The target is a GNAT-family acetyltransferase from Streptomyces sp. PsTaAH-137. Its binding site for this nanobody spans several strands and the neighboring helices and loops, mixing hydrophobic and charged side chains.

Target sequence: MNCGPNAIRTDTVGTTGLLAVERKESRDVIGYCGLIDTGRGATGEPEIAFELLKRSQRRGYATEASLAVLEWARSSGYERLWATVWDWNTASRRVLAKIGFTETDRKEVDPVRGTTLFVTLRL

Starting nanobody: QVQLQESGGGLVQAGGSLRLSCAASGTLVRLLPLGWYRQAPGKEREFVATIDADGDTNYADSVKGRFTISRDNAKNTVYLQMNSLKPEDTAVYYCAVIFRGGFQAPYKIVYWGQGTQVTVSS

The two are predicted to dock like this:
Amino acid sequence: MNCGPNAIRTDTVGTTGLLAVERKESRDVIGYCGLIDTGRGATGEPEIAFELLKRSQRRGYATEASLAVLEWARSSGYERLWATVWDWNTASRRVLAKIGFTETDRKEVDPVRGTTLFVTLRL
Amino acid sequence: QVQLQESGGGLVQAGGSLRLSCAASGTLVRLLPLGWYRQAPGKEREFVATIDADGDTNYADSVKGRFTISRDNAKNTVYLQMNSLKPEDTAVYYCAVIFRGGFQAPYKIVYWGQGTQVTVSS
């Protein structure tokens, strides 16, 4: 199972698991996805992570990458994932809700940059 | 595993220049933003500069116009050219791999280097 259309999984040693996101048609790498342990959640409850290169960004790729990471996490035995998002970023909040994340009461306030929302998904 | 190794620190007089290097190793590190942070004794580690995989840069206000971050993807190395150094630039400088949550979330540091000392004498 790949992140998005053609993620190439690499077993990053250490505290994070990152995979390349590769398009099937062109076989070019367009970003990374995976799970990262930021230490901000319970042990074994990592944060979903991905980033697409600017020249390859498309709204559908973010959703595909997220769903692929969820599937990989489920098959790997994880029970809960987290994500973070700025409260003002309504587009990303809608994507997170659509893929099954639920907003929690946990927040971090930055008076200049905004409020970070913590959202979670049970697998 | 991601490994970060800084070099290029040292003692320099005010007004001088130094170039820091950070060799990064590990799978896919060239796709990640890299950056420099610094910590003076008794102070919190603070942001200095970042460069993403596309080459876009961002700088702390205190170093704009004096410091330049760059990267060499063939060598997996990030550089910090520091010009017009001031005594307040004295700190341990740390290389970092920076991570975003994919939803335009706040940046997170997931890997730190060991640090290199920069001392600027008046």
């Amino acid at each position: 199972m790949n992140c998005g259309p053609n993620a190439i999984r690499t077993d990053t040693v250490g505290t994070t698991g990152l995979l390349a996101v590769e398009r099937k048609e062109s076989r070019d790498v367009i970003g990374y996805c995976g799970l990262i342990d930021t230490g901000r959640g319970a042990t074994g409850e990592p944060e979903i992570a991905f980033e697409l290169l600017k020249r390859s960004q498309r709204r559908g790729y973010a959703t595909e990458a997220s769903l692929a990471v969820l599937e990989w996490a489920r098959s790997s035995g994880y029970e809960r994932l987290w994500a973070t998002v700025w409260d003002w970023n309504t587009a990303s909040r809608r994507v997170l809700a659509k893929i099954g994340f639920t907003e929690t009461d946990r927040k971090e306030v930055d008076p200049v940059r905004g409020t970070t929302l913590f959202v979670t998904l049970r697998l | 595993q991601v490994q970060l190794q800084e070099s290029g620190g040292g003692l320099v007089q005010a007004g001088g220049s130094l170039r820091l290097s950070c060799a990064a190793s590990g799978t896919l590190v060239r796709l990640l933003p890299l950056g420099w942070y610094r910590q003076a004794p008794g102070k919190e580690r603070e942001f200095v500069a970042t460069i993403d995989a596309d080459g876009d840069t961002n700088y702390a206000d205190s170093v704009k116009g004096r410091f330049t971050i760059s990267r060499d993807n063939a060598k997996n190395t990030v550089y910090l050219q520091m010009n017009s150094l001031k005594p307040e630039d004295t700190a341990v400088y740390y290389c970092a791999v920076i991570f975003r949550g994919g939803f335009q979330a706040p940046y997170k540091i997931v890997y730190w280097g060991q640090g290199t000392q920069v001392t600027v004498s008046s």

All structures and outcomes here are a model's predictions, plausible but untested by experiment. Numbering is sequential along each chain, and "position" always refers to the binder. Each variant is built on and compared with the template, the best design so far.

## Variant 1

What follows from L to I at position 31 and F to A at 99?

Result: The variant is predicted to bind far more tightly and becomes the template. In CDR1, I31 adds target A20 and Y32 to its V29 contact. In CDR3, A99 keeps target Y32 but gives up L18 and I36. The binder shifts, perhaps settling better without the bulky ring, though either substitution could be responsible.

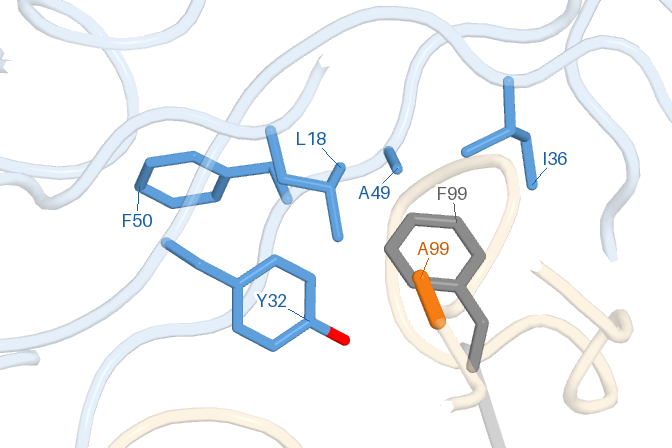
F to A at position 99 (old side chain gray, new orange), with target L18, Y32 and I36 (blue). Dashes in these pictures mark polar contacts in a single prediction; only those that persist from model to model count as bonds in the text.

## Variant 2

How do T to Y at position 27, R to V at 100, F to Y at 103 and A to N at 105 fare?

Result: This design ranks far lower, and its placement is uncertain. In the template, binder R100 forms a salt bridge with target E51, and binder F103 sits among target F50, V95 and L96. Removing the charge or burying a hydroxyl could be costly.

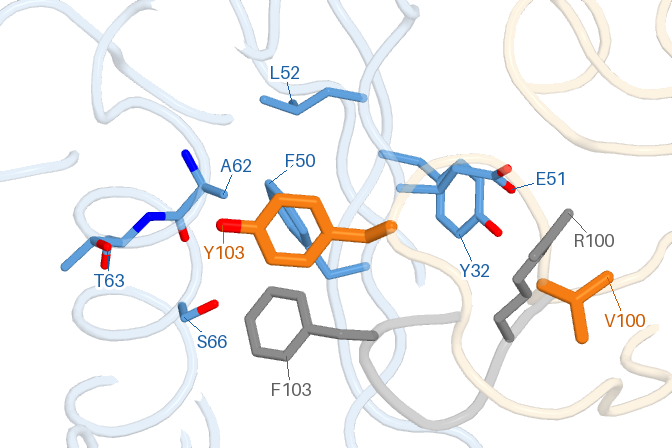
F to Y at position 103 and R to V at 100, overlaid on the template pose, with target F50 and E51.

## Variant 3

What about P to S at position 33, D to E at 52, G to A at 102 and P to Y at 106?

Result: Predicted binding is weaker. Binder E52 gains a salt bridge with target K54 but stays near acidic E51, while binder A102 adds packing. Position 33 loses target Y32, and position 106 trades target W86 for T38 and R40. Those aromatic contacts may outweigh the gains.

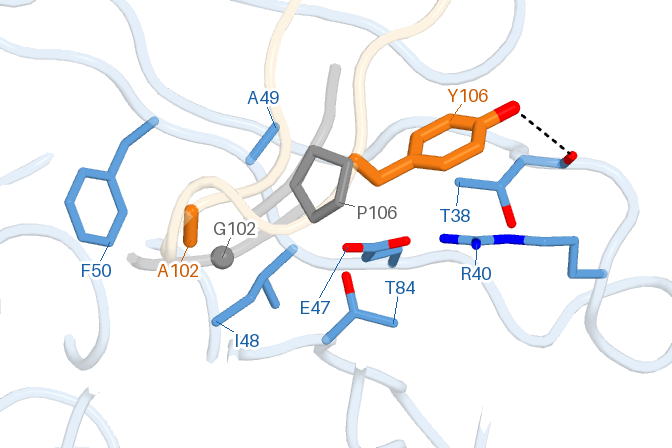
P to Y at position 106 and G to A at 102, with target T38, R40 and I48.

## Variant 4

What happens with D to S at position 54, G to A at 101 and A to Y at 105?

Result: The variant ranks far lower and cannot be placed reliably. The template's D54 hydrogen-bonds to target K54's backbone, while binder G101 and A105 meet target T84, where larger residues may crowd the loop.

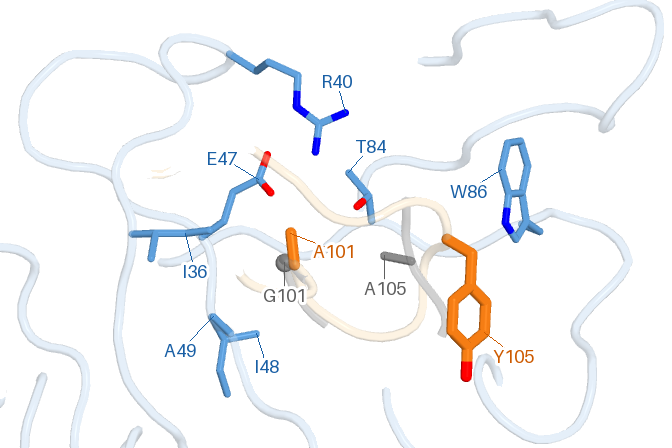
G to A at position 101 and A to Y at 105, with target T84 and W86.

## Variant 5

How do L to I at position 28, A to S at 105 and P to R at 106 compare?

Result: They rank lower. As the binder shifts, position 28 leaves target V29 for the region around D11 and L18. Binder R106 pairs with target E108 but approaches positive R40. Positions 105 and 106 also lose their packing against target T84 and W86, a possible cost.

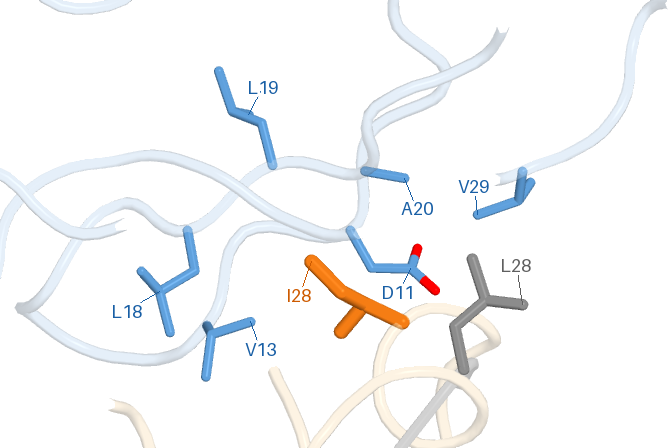
L to I at position 28, with target D11, L18 and V29.

## Variant 6

What comes of A to Y at position 99, R to P at 100, G to F at 101 and A to P at 105?

Result: The design is predicted to bind far more weakly. Both new aromatic rings reach target L18 and Y32, but position 100 loses its salt bridge with target E51 and backbone bond to F50. Extra packing apparently cannot compensate, and the prolines may distort CDR3.

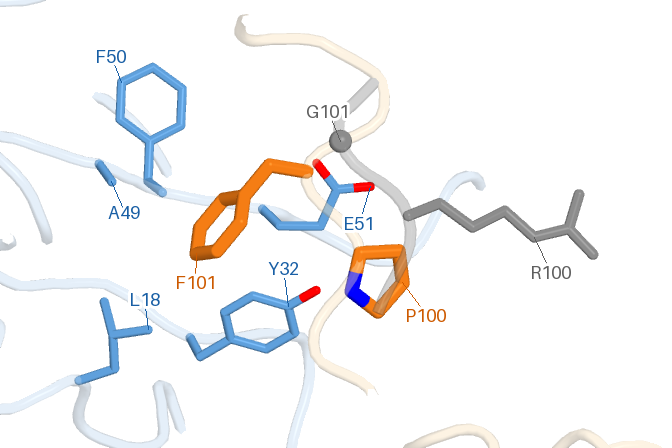
G to F at position 101 and R to P at 100, with the old binder overlaid on the new pose beside target Y32 and E51.

## Variant 7

What do D to N at position 54, R to Y at 100 and G to Y at 101 do?

Result: The variant ranks far lower, with no dependable pose. It removes the charge that paired with target E51 and the flexible glycine bonded to target T84; either loss could matter.

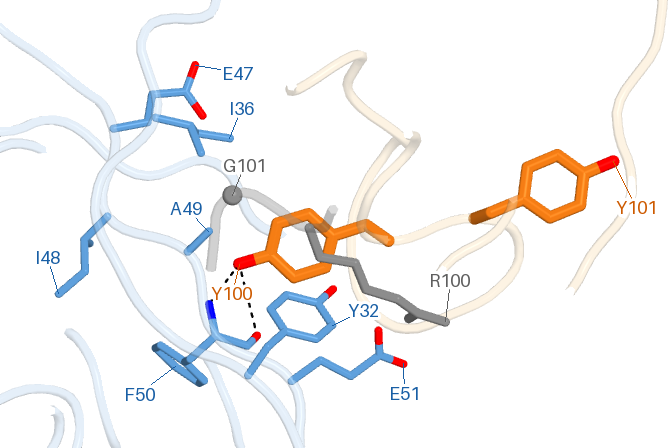
R to Y at position 100 and G to Y at 101, with target Y32, F50 and E51.

## Variant 8

How do R to L at position 100, F to K at 103, A to L at 105 and P to T at 106 fare?

Result: Predicted binding is far weaker, and the placement is unresolved. Lysine probably suits the hydrophobic pocket around target F50 poorly, and leucine cannot form a salt bridge with target E51.

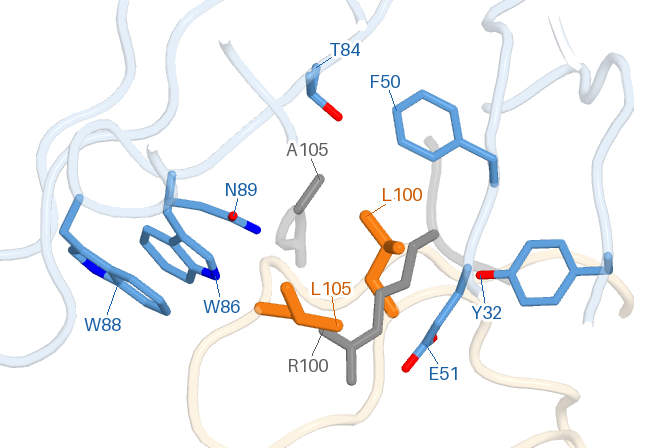
R to L at position 100 and A to L at 105, with target E51 and T84.

## Variant 9

What about T to W at position 27, L to I at 32 and P to R at 106?

Result: This variant ranks higher and becomes the template. Where threonine only grazed the surface, W27 rests on target T10 and L18. Binder I32 keeps target Y32, and binder R106 keeps target W86 despite nearby R40. The pose shift breaks position 100's salt bridge but brings binder F103 against target I48, V85 and S92, which may explain the gain.

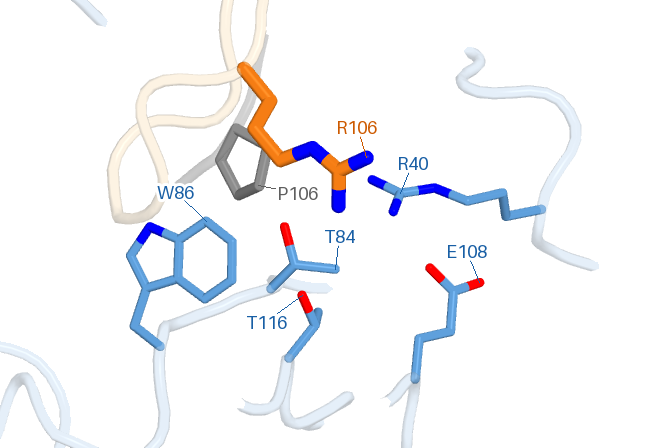
P to R at position 106, with target R40, W86 and E108.

## Variant 10

What follows from G to S at position 26, G to A at 101 and R to Y at 106?

Result: The ranking is about the same. Binder A101 touches target E47. Position 106 sheds its charge conflict with target R40 but loses W86, effects that may cancel.

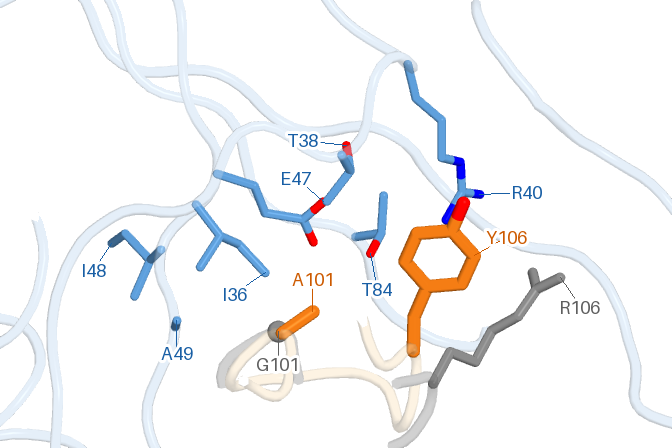
G to A at position 101 and R to Y at 106, with target T38, R40 and E47.

## Variant 11

How do A to T at position 53, D to Q at 54 and R to F at 100 compare?

Result: They rank far lower. Position 54 loses its packing and hydrogen bond with target K54. Binder F100 still touches target E51, but without a complementary charge. These losses may outweigh CDR3's new backbone bonds.

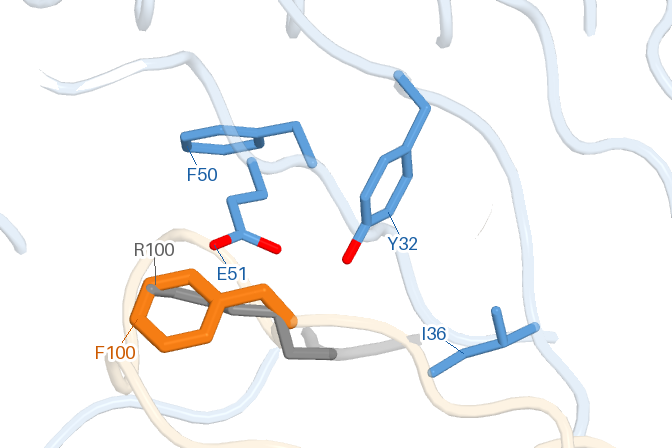
R to F at position 100, with target Y32, F50 and E51.

## Variant 12

What happens with W to T at position 27, I to L at 31, D to T at 52 and K to R at 108?

Result: Predicted binding is essentially unchanged. Position 27 loses target T10 and L18, but binder L28 picks up target L18, L19 and A20, possibly compensating. Positions 31 and 108 exchange some packing partners.

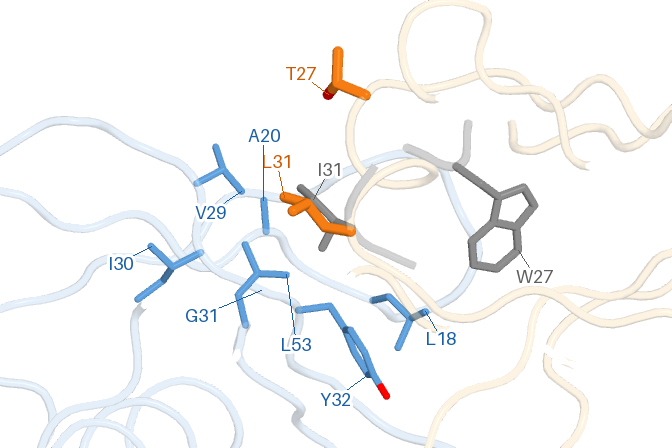
I to L at position 31 and W to T at 27, with target L18, V29 and L53.

## Variant 13

What do R to A at position 30, I to A at 31, D to T at 52 and A to V at 53 do?

Result: The design is predicted to bind more tightly and becomes the template. In CDR2, alanine only brushed target L53, whereas valine packs against target Y32, E51 and L53, a plausible source of the gain. Positions 30 and 31 release target V29, with 31 now touching only target A20. Binder T52 makes no lasting contact.

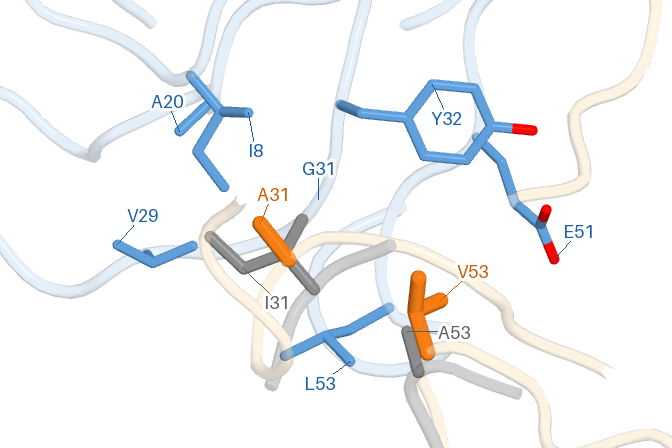
I to A at position 31 and A to V at 53, with target A20, Y32 and L53.

## Variant 14

What comes of G to P at position 26, Y to L at 107 and Y to Q at 111?

Result: It ranks far lower. Positions 26 and 111 hardly meet the target, so the likeliest cause is losing binder Y107's hydrogen bond and packing with target E51.

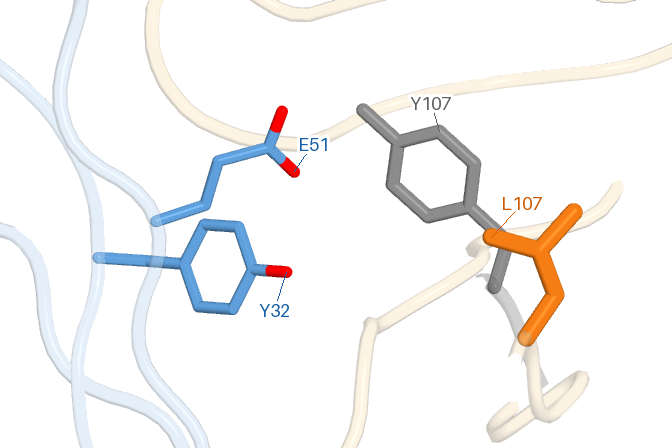
Y to L at position 107, with target Y32 and E51.

## Variant 15

What about L to Q at position 28, D to S at 54, Q to L at 104 and Y to G at 107?

Result: Predicted binding is far weaker, and the pose shifts. Leucine cannot reproduce binder Q104's side-chain hydrogen bonds to target T84 and T116. Position 107 again loses target E51, and position 54 its bond to target K54. Any of these could contribute.

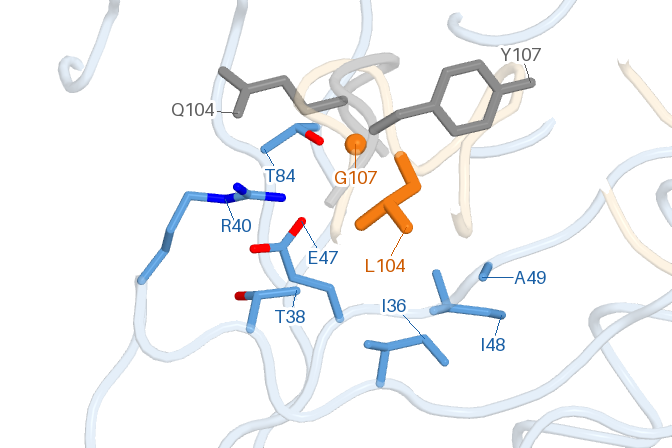
Q to L at position 104 and Y to G at 107, with the old binder overlaid on the new pose beside target R40, E47 and T84.

## What this target wants

The best design is variant 13, which builds on variants 1 and 9 and ranks far higher than the start.

Final sequence: QVQLQESGGGLVQAGGSLRLSCAASGWLVAAIPLGWYRQAPGKEREFVATITVDGDTNYADSVKGRFTISRDNAKNTVYLQMNSLKPEDTAVYYCAVIARGGFQARYKIVYWGQGTQVTVSS

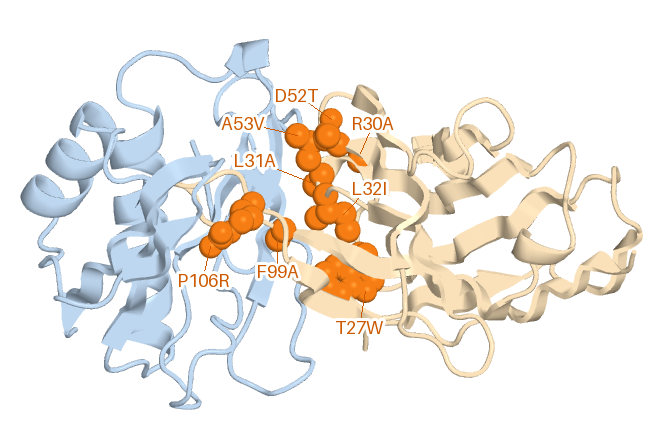
The final complex, with the target pale blue, the binder pale orange and substituted side chains as orange spheres.

The predictions favor an interface carried by CDR3: a hydrophobic ring at position 103 against target F50, V95 and L96, arginine at 100 and tyrosine at 107 beside target E51, and glutamine at 104 bonding to target T84 and T116. In CDR2, they favor valine at position 53 and aspartates at 54 and 56 near target K54. Small residues suit positions 31 and 99, while 27 and 106 tolerate variety.

They disfavor replacing binder R100, making position 103 more polar, putting aromatic rings at 101, and removing the hydrogen-bonding groups at 54, 104 or 107. Because substitutions always came in groups, each of these preferences is an inference.